The target is uncharacterized protein YOR238W from Saccharomyces cerevisiae.

Target sequence: MDEKVELILVPCHSIWKSSSHPSDNSVNLGQLPEYWHLAPFQYEGNDHLAFIKHGLTAIKLLLQRFDTATVIFSGSQTKKEAGAISEAQSYYFLFEKLIRYVMSNDNIDVPNFDNELRLLLKEVKNLLSSQNVNVDELFYGGSITTEEFSLDSFDNLIYSIYRFEEVNKKFPQKITIIGFAFKMPRFISCHAKAIDYPQSNITYIGIDPKPANYNQTQLSKYYDDLVQMEDKNALSLFSSDWYATKDRLLTKKRSRNPFNRTAPYAQNIFCKENGKRIEGIEDDEEYFETKIKCKMPWSSPRQ

Starting nanobody binder, numbered sequentially along the chain: QLQLVESGGGLVQAGGSLRLSCTASGSDYTMGWFRQGPGKEREFVASISWSGGSTYYADSVKGRFTISRDNAKNTLYLQMNSLKSEDTAVYYCAAGEWYSDLSYDYWGKGTRVTVSS

In silico complex, binder last:
């Protein structure tokens, strides 16, 4: 009987197109940008390869901690042109396909994977083989699942905590988030603090996008721009709107929900009894002090 | 609420040129061009960073197409030279806030380009 205590959280960033077929008889493993519903900004850094690195890193950690961890891919049905499929479900499909591919093939040198991704895939294959992993148990046995209602990074954290409880009947004692390194401050310094999650119990593993064929000057500028735009478009906004209930963050959240999904997590204090979200929190510090601090199931004991 | 309006599509003979424009209601976005040919999935054509300092092209259009932007006019351009019949498609302008969390949300309605032999 497994005692699940760790949430391994993978925030999702796009939808993989499972029905896309290469014209050259190769296999769609997400290795080309056209296999994804990418935004214009996701091409320069080969973001799709980072998505695969995030998920493979999560699976690697799960294989090392199988009895105590649950992997959750988190992301909603955010693309009208993709239909009623969530980012999280598309990741689940892709990683099941990828894991079955490496178990069925001796040559796993996937064209268009970069060197870091190739090494990571080899590590995962070696763990799968050395542990004699049953792939059906890995994917269908409850160790990997989805959270499909998140509309921003605050939702990624809080909804996945409640999804973990829904699946395992207890809240996670430890959280490992695997995502973009430039996004770490918003998760750790904003979101985790806003919900009173103990800082000693949350870890962030960051893997950034990587432009191909950039010299050092171009790379430095690319990563400096990432940090500046992260501050402008996310971090500074969450610093003044901790729960994403107001103004620009609320408008962005609404625009990401073209299929009108409502999260079903009955114990989530950020949803009303009818499942609708709380909106319009005027004073975030007062809300935290009166509703959240030392009052969450995961809060540290009272001082 | 970003609005994107494309223009400049039309009928052109193979080997010819055409210039597409897209006017945006704001300036802080990475922008790009996508296209959808008859019976095909929508595909990436080109993107340009919000500062205009970096461009990226699909292999099928490298050397023939040039993306550019005029941030003072909030306008994105695609210069298409040496057009081929396989370039026939509806061309879409798209924009996304740099590293917004979950989706890119802004698409134009498209402008049709037909390349005849």
């Amino acid at each position: 009987m497994d005692e699940k205590v760790e949430l391994i959280l993978v925030p999702c960033h796009s939808i993989w197109k499972s029905s896309s077929h290469p014209s050259d008889n190769s296999v769609n493993l997400g290795q080309l940008p056209e296999y994804w519903h990418l935004a214009p900004f996701q091409y320069e850094g080969n973001d799709h390869l980072a998505f695969i690195k995030h998920g493979l890193t999560a699976i690697k950690l799960l294989l090392q901690r199988f009895d105590t961890a649950t992997v959750i891919f988190s992301g909603s049905q955010t693309k009208k042109e993709a239909g009623a499929i969530s980012e999280a479900q598309s990741y689940y499909f892709l990683f099941e396909k990828l894991i079955r591919y490496v178990m069925s093939n001796d040559n796993i040198d996937v064209p268009n994977f970069d060197n870091e991704l190739r090494l990571l895939l080899k590590e995962v294959k070696n763990l799968l083989s050395s542990q004699n992993v049953n792939v059906d148990e890995l994917f269908y046995g409850g160790s990997i699942t989805t959270e499909e209602f998140s509309l921003d990074s605050f939702d990624n954290l809080i909804y996945s905590i409640y999804r973990f409880e829904e699946v395992n009947k207890k809240f996670p004692q430890k959280i490992t988030i695997i995502g973009f390194a430039f996004k770490m401050p918003r998760f750790i310094s904003c979101h985790a603090k806003a919900i009173d999650y103990p800082q000693s119990n949350i870890t962030y593993i960051g893997i950034d996008p990587k432009p191909a064929n950039y010299n050092q000057t171009q790379l430095s500028k690319y990563y400096d721009d990432l940090v500046q735009m992260e501050d402008k478009n996310a971090l500074s906004l969450f610093s003044s709107d901790w729960y994403a209930t107001k103004d620009r963050l609320l408008t962005k959240k609404r625009s990401r929900n073209p299929f009108n999904r409502t999260a079903p997590y009955a114990q989530n204090i950020f949803c009303k009894e009818n499942g609708k979200r709380i909106e319009g929190i005027e004073d975030d510090e007062e809300y935290f002090e009166t509703k959240i601090k030392c009052k969450m199931p995961w809060s540290s004991p009272r001082q | 609420q970003l609005q994107l309006v494309e223009s400049g599509g039309g009928l052109v003979q193979a080997g010819g040129s055409l210039r597409l424009s897209c006017t945006a209601s704001g300036s802080d976005y990475t922008m790009g061009w996508f296209r959808q040919g008859p019976g095909k999935e929508r595909e990436f054509v080109a993107s340009i960073s919000w500062s205009g300092g970096s461009t990226y092209y699909a292999d099928s259009v490298k050397g023939r197409f040039t993306i550019s932007r005029d941030n003072a006019k909030n306008t994105l351009y695609l210069q298409m030279n040496s057009l081929k019949s396989e370039d026939t498609a509806v061309y879409y302008c798209a924009a996304g806030e740099w590293y917004s969390d979950l989706s890119y949300d802004y698409w134009g309605k498209g402008t049709r380009v037909t390349v005849s032999s």

The structures and binding effects below, however plausible, are computed rather than measured.

Problem 1. The binder's Asp28, salt-bridged to target Lys232, goes to Glu, and Asp105, with no stable contact, goes to Ser. How does predicted binding stack up against the starting design?

Solution. It comes out ahead, and both mutations stay. Glu28 only grazes target Lys232, Asn233 and Arg248, while Ser105 brushes Leu38 through Pro40 and Lys79. These faint contacts do not explain the gain.

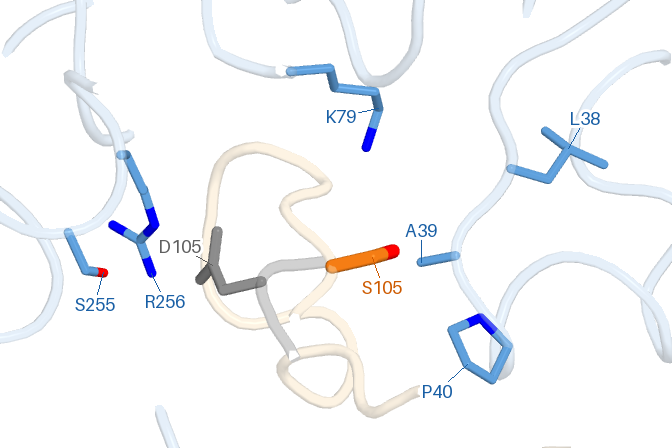
Asp105 to Ser, old side chain gray and new orange, with target residues including Ala39, Pro40 and Lys79 in blue. These views use one predicted model apiece and draw its polar contacts as dashes; the description keeps to bonds found in a majority of the models.

Problem 2. The lightly engaged binder positions revert, Glu28 to Asp and Ser105 to Asp, while Thr30, resting on target Pro40 and Phe41, goes to Val. Is predicted affinity left intact?

Solution. No, it drops, and the mutations are discarded. The aspartates form salt bridges with target Lys232 and Lys79, and Val30 keeps the same neighbors. Losses elsewhere, including binder Ser103's hydrogen bond to the target His13 backbone, may outweigh those bridges.

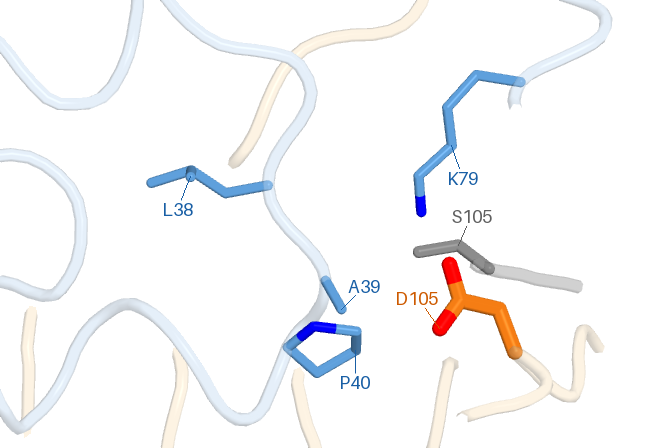
Ser105 to Asp, with target Leu38, Ala39, Pro40 and Lys79.

Problem 3. Binder Tyr99 lies against target Phe41, Phe182, Pro209 and Leu226 and hydrogen-bonds to Asp47 and Tyr222. Is Tyr99 to Ile predicted to strengthen or weaken binding?

Solution. It is predicted to weaken it greatly, so Tyr99 stays. The mutant cannot be placed reliably on the target. Isoleucine probably replaces neither the broad aromatic ring nor its hydrogen-bonding hydroxyl.

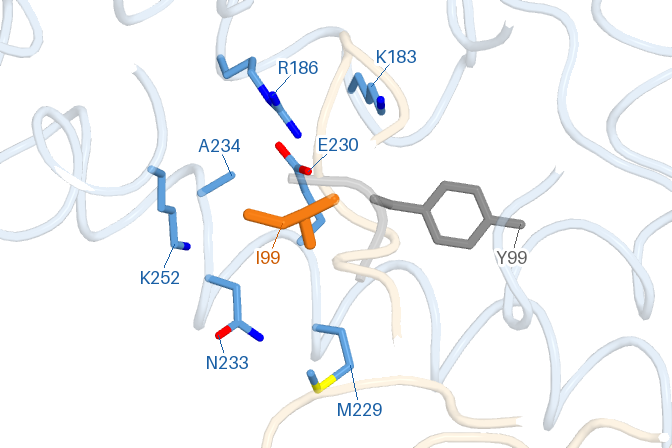
Tyr99 to Ile, with target residues including Arg186, Met229 and Asn233.

Problem 4. The binder takes Ser47 to Tyr, Ser54 to Arg, Leu102 to Thr and Ser103 to Asp. The old residues respectively contact target Pro40; Glu44; Thr78, Leu151 and Arg256; and His13 and Lys79. Would this bind less well than the best design so far?

Solution. No, it is predicted to bind better, and all four carry forward. Tyr47 covers target Pro40 and Phe41 and hydrogen-bonds to Glu44, while Arg54 forms salt bridges with target Glu44 and Asp225. Thr102 hydrogen-bonds to target Arg256, and Asp103 to target His13 and Gln42. Aromatic packing and charge pairing plausibly help, though no mutation can be credited alone.

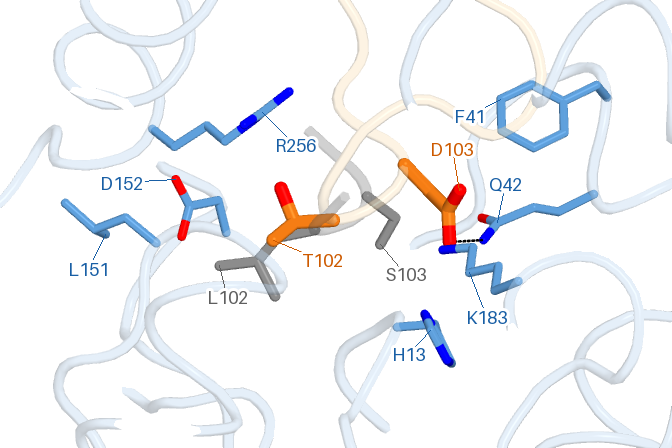
Ser103 to Asp and Leu102 to Thr, with target residues including His13, Gln42 and Arg256.

Problem 5. Binder Ser100, hydrogen-bonded to target Lys252, goes to Gln, and Tyr104, against target Ser255, goes to Met. Where does this stand against the best design so far?

Solution. Behind it in predicted binding, so neither is kept. Gln100 reaches target Phe182, Lys183, Arg186, Met229 and Glu230, and Met104 meets target Ala39 and Pro40. The binder shifts and its Glu97 loses a salt bridge to target Arg248, which may contribute to the decline.

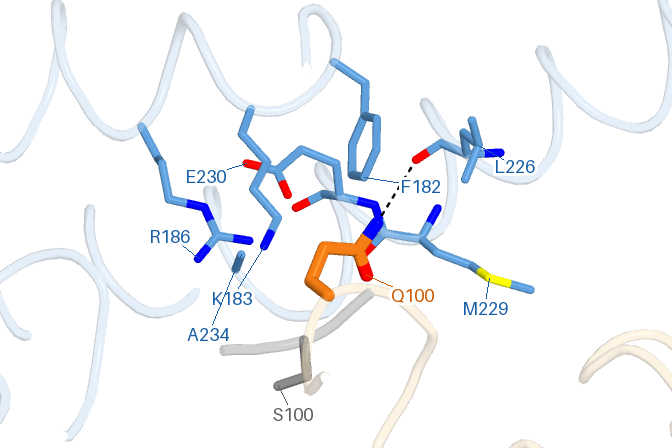
Ser100 to Gln, with target residues including Phe182, Arg186 and Glu230.

Problem 6. Binder Trp98, contacting target Phe41, Tyr222, Asp225, Leu226 and Met229, goes to Pro. Four residues with little or no contact also change: Thr30 to Ser, Gly96 to Ala, Ser105 to Asp and Tyr106 to Val. Does affinity hold up?

Solution. Predicted affinity actually rises slightly, and all five are kept. Pro98 retains target Phe41, Met229 and a backbone hydrogen bond to Asn233. Ala96 meets target Phe41, Asp105 pairs with target Lys79, and Ser30 and Val106 remain peripheral. The added contacts, or a loop stiffened by proline, may offset the lost ring.

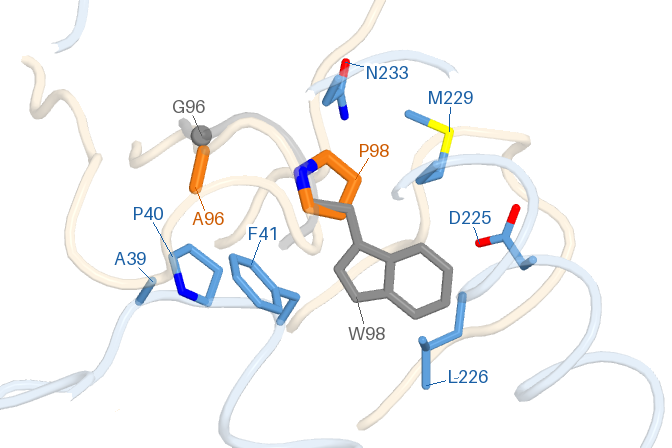
Trp98 to Pro and Gly96 to Ala, with target residues including Phe41, Met229 and Asn233.

Problem 7. Binder Glu28, paired with target Lys232, goes to Asp. Ser30, grazing target Phe41, goes to Ala, and Ala96, against that ring, goes to Ser. Is binding predicted to strengthen or weaken?

Solution. It is predicted to weaken slightly, so none is kept. Contacts hardly change and leave the cause unclear, although a polar Ser96 may suit the hydrophobic ring less well.

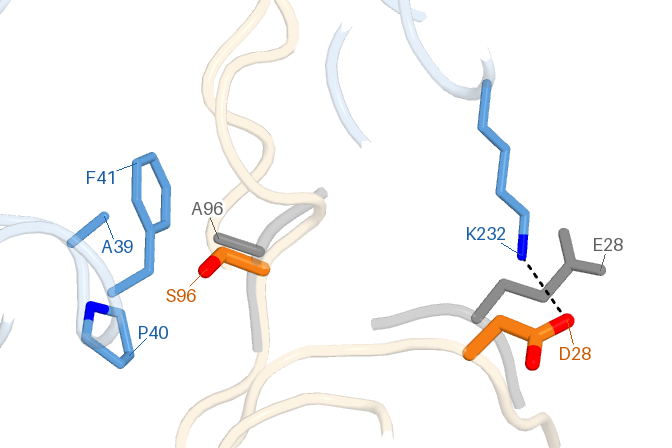
Ala96 to Ser and Glu28 to Asp, with target Ala39, Pro40, Phe41 and Lys232.

Problem 8. Binder Met31, skimming target Pro40, goes to Leu, and Thr102, whose backbone hydrogen-bonds to target Gln42, goes to Ser. Would this bind less well than the best design so far?

Solution. No, about as well by prediction, and neither is adopted. Leu31 remains marginal, while Ser102 touches target Thr78 and hydrogen-bonds to Glu87 and Arg256. Losing binder Glu97's bridge to target Arg248 may cancel the gains.

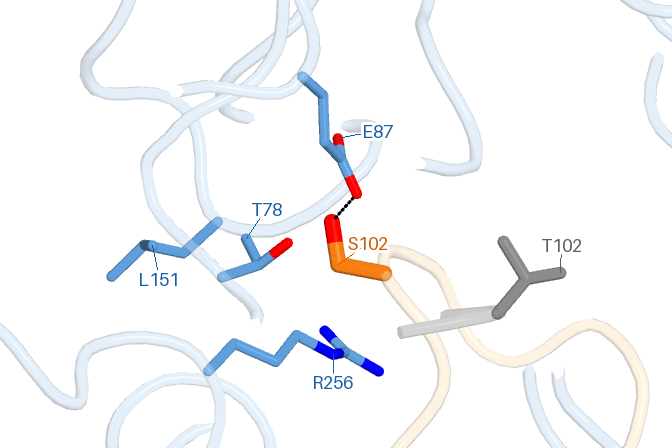
Thr102 to Ser, the old binder overlaid on the new pose, with target Thr78, Glu87, Leu151 and Arg256.

Problem 9. The binder takes Glu28 to Asp, Ser30 to Ala and Ser49 to His. Glu28 pairs with target Lys232, and the serines graze target Phe41 and Asp225 respectively. How does this compare with the best design so far?

Solution. Predicted binding is roughly level, and none carries forward. Asp28 keeps the bridge, Ala30 settles against target Phe41, and His49 hydrogen-bonds to target Asp225. Binder Arg54 loses packing and Ser100 a hydrogen bond, perhaps an even trade.

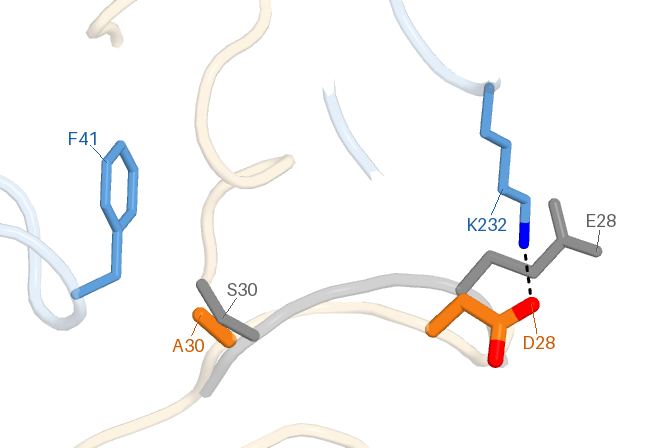
Glu28 to Asp and Ser30 to Ala, with target Phe41 and Lys232.

Problem 10. Binder Ser30, just reaching target Phe41, goes to Ile, and Tyr56, against target Tyr43 and Glu44, goes to Trp. Is affinity preserved?

Solution. No, predicted affinity drops, and both are discarded. Trp56 keeps the same partners and Ile30 has no lasting one. Losing binder Glu28's bridge to target Lys232 and Ser100's hydrogen bond to target Lys252 suggests the added bulk disturbs the fit.

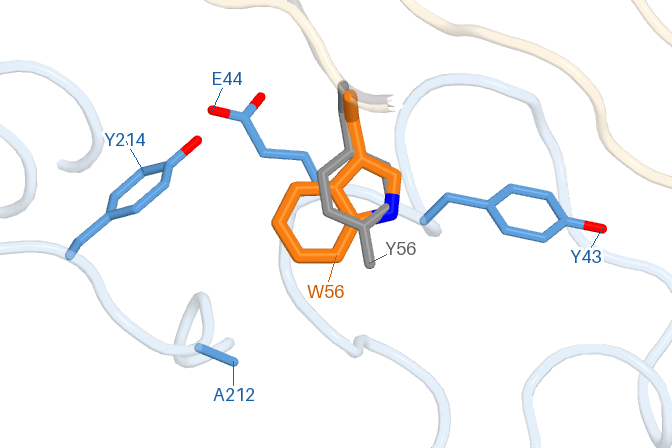
Tyr56 to Trp, with target Tyr43, Glu44, Ala212 and Tyr214.

Problem 11. The binder takes Glu28 to Asp, Gly53 to Asp and Tyr104 to Met. Glu28 pairs with target Lys232, Gly53 has no regular partner, and Tyr104 touches target Ser255. Is stronger or weaker binding predicted?

Solution. Slightly stronger binding is predicted, and all three stay. Asp28 and Met104 keep their predecessors' partners. Asp53 adds a salt bridge to target Lys221, a possible benefit tempered by repulsion from target Asp225.

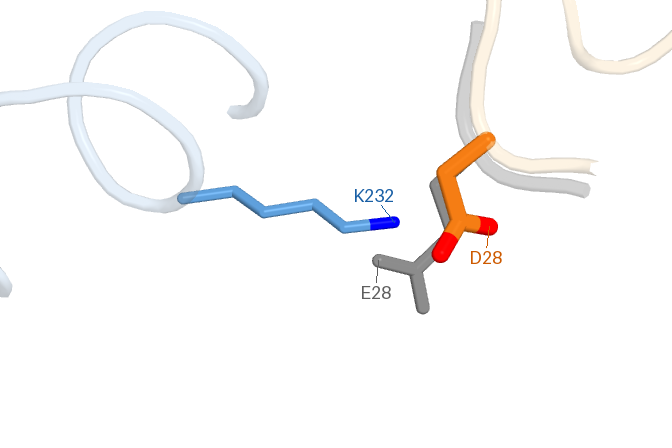
Glu28 to Asp, with target Lys232.

Problem 12. Binder Gly26, without a stable contact, goes to Glu, and Ser30, brushing target Pro40 and Phe41, goes to Ala. Would binding suffer relative to the best design so far?

Solution. No, predicted binding is about the same, and neither is kept. Glu26 finds no partner and Ala30 only skims target Phe41, so both are probably too peripheral to matter much.

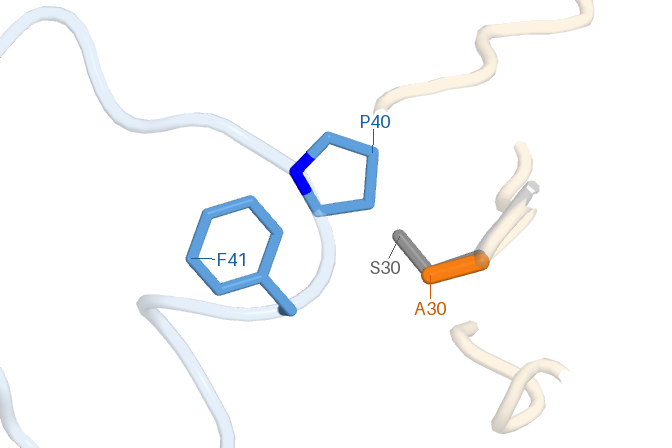
Ser30 to Ala, with target Pro40 and Phe41.

Problem 13. Binder Ser100 now rests against target Asn233. How does Ser100 to Trp stack up against the best design so far?

Solution. Roughly level in predicted binding, so it is not adopted. Trp100 contacts target Asp152, Ala234, Phe238, Leu249 and Lys252, but binder Asp53 loses its bridge to target Lys221. The site apparently accepts bulk without rewarding it.

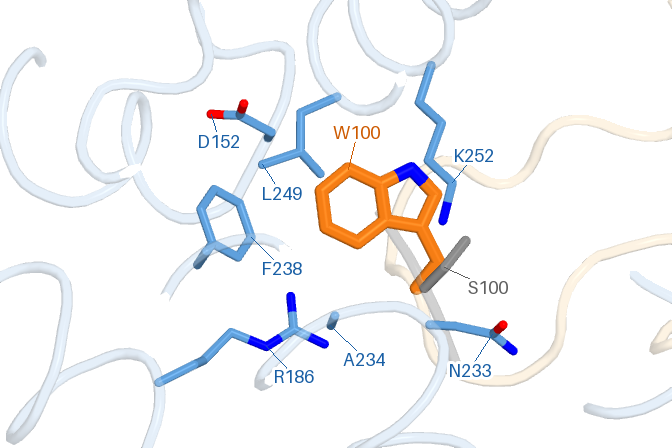
Ser100 to Trp, with target residues including Phe238, Leu249 and Lys252.

Problem 14. Does Ser100 to Glu, replacing the same binder serine beside target Asn233, leave affinity unchanged?

Solution. No, predicted affinity increases slightly, and the mutation stays. Glu100 forms salt bridges with target Arg186, Lys252 and Arg256. Its charge probably suits this basic cluster in a way neutral Ser, Gln and Trp cannot. Nearby target Glu230, and binder Tyr99's lost hydrogen bond to target Asp47, may limit the gain.

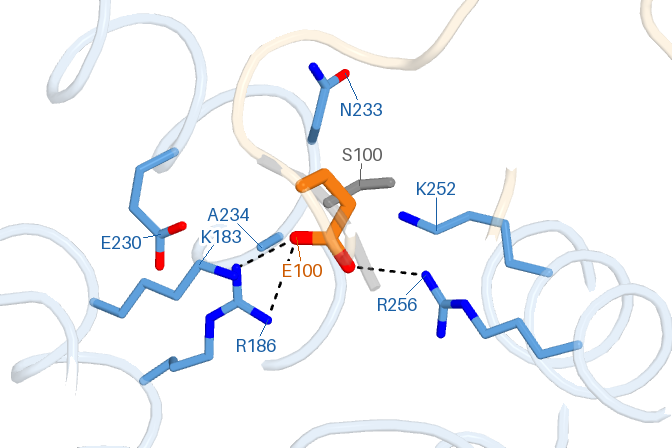
Ser100 to Glu, with target residues including Arg186, Glu230, Lys252 and Arg256.

This last design is the best overall, with a confidently modelled interface and far better predicted binding than the start.

Final sequence: QLQLVESGGGLVQAGGSLRLSCTASGSDYSMGWFRQGPGKEREFVAYISWSGDRTYYADSVKGRFTISRDNAKNTLYLQMNSLKSEDTAVYYCAAAEPYEDTDMDVWGKGTRVTVSS

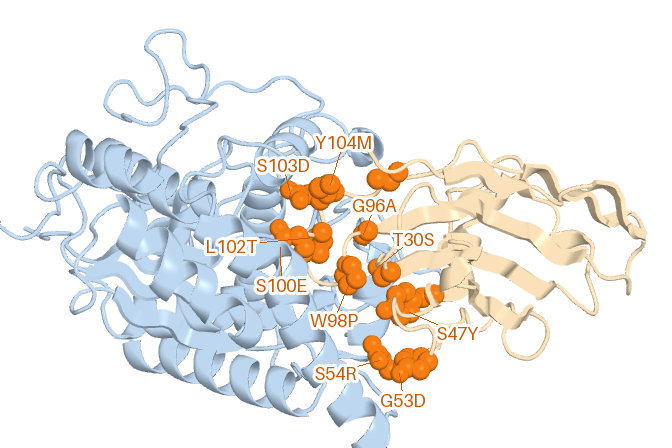
The final complex, target pale blue and binder pale orange, with side chains that differ from the start as orange spheres.

The predictions favor a binder that covers the target's hydrophobic surface with aromatic rings: Tyr99 against target Phe41, Phe182 and Leu226, Tyr47 over target Pro40 and Phe41, and Phe34, Phe44 and Tyr56 around target Tyr43. Compact, nonpolar Ala96 and Pro98 fit alongside.

Around this core they favor complementary charges: binder Arg54 for target Glu44 and Asp225, and acidic residues at binder positions 97, 100, 101 and 103 for target Lys183, Arg186, Arg248, Lys252 and Arg256. Of these, only Glu100 is tested alone. Binder Asp28 and Asp105 also pair with lysines, but appear in both gains and losses.

The predictions argue most strongly against replacing binder Tyr99 with Ile. More tentatively, since these changes come in groups, they disfavor branched hydrophobic residues at 30, Trp at 56, Ser at 96 and Gln at 100.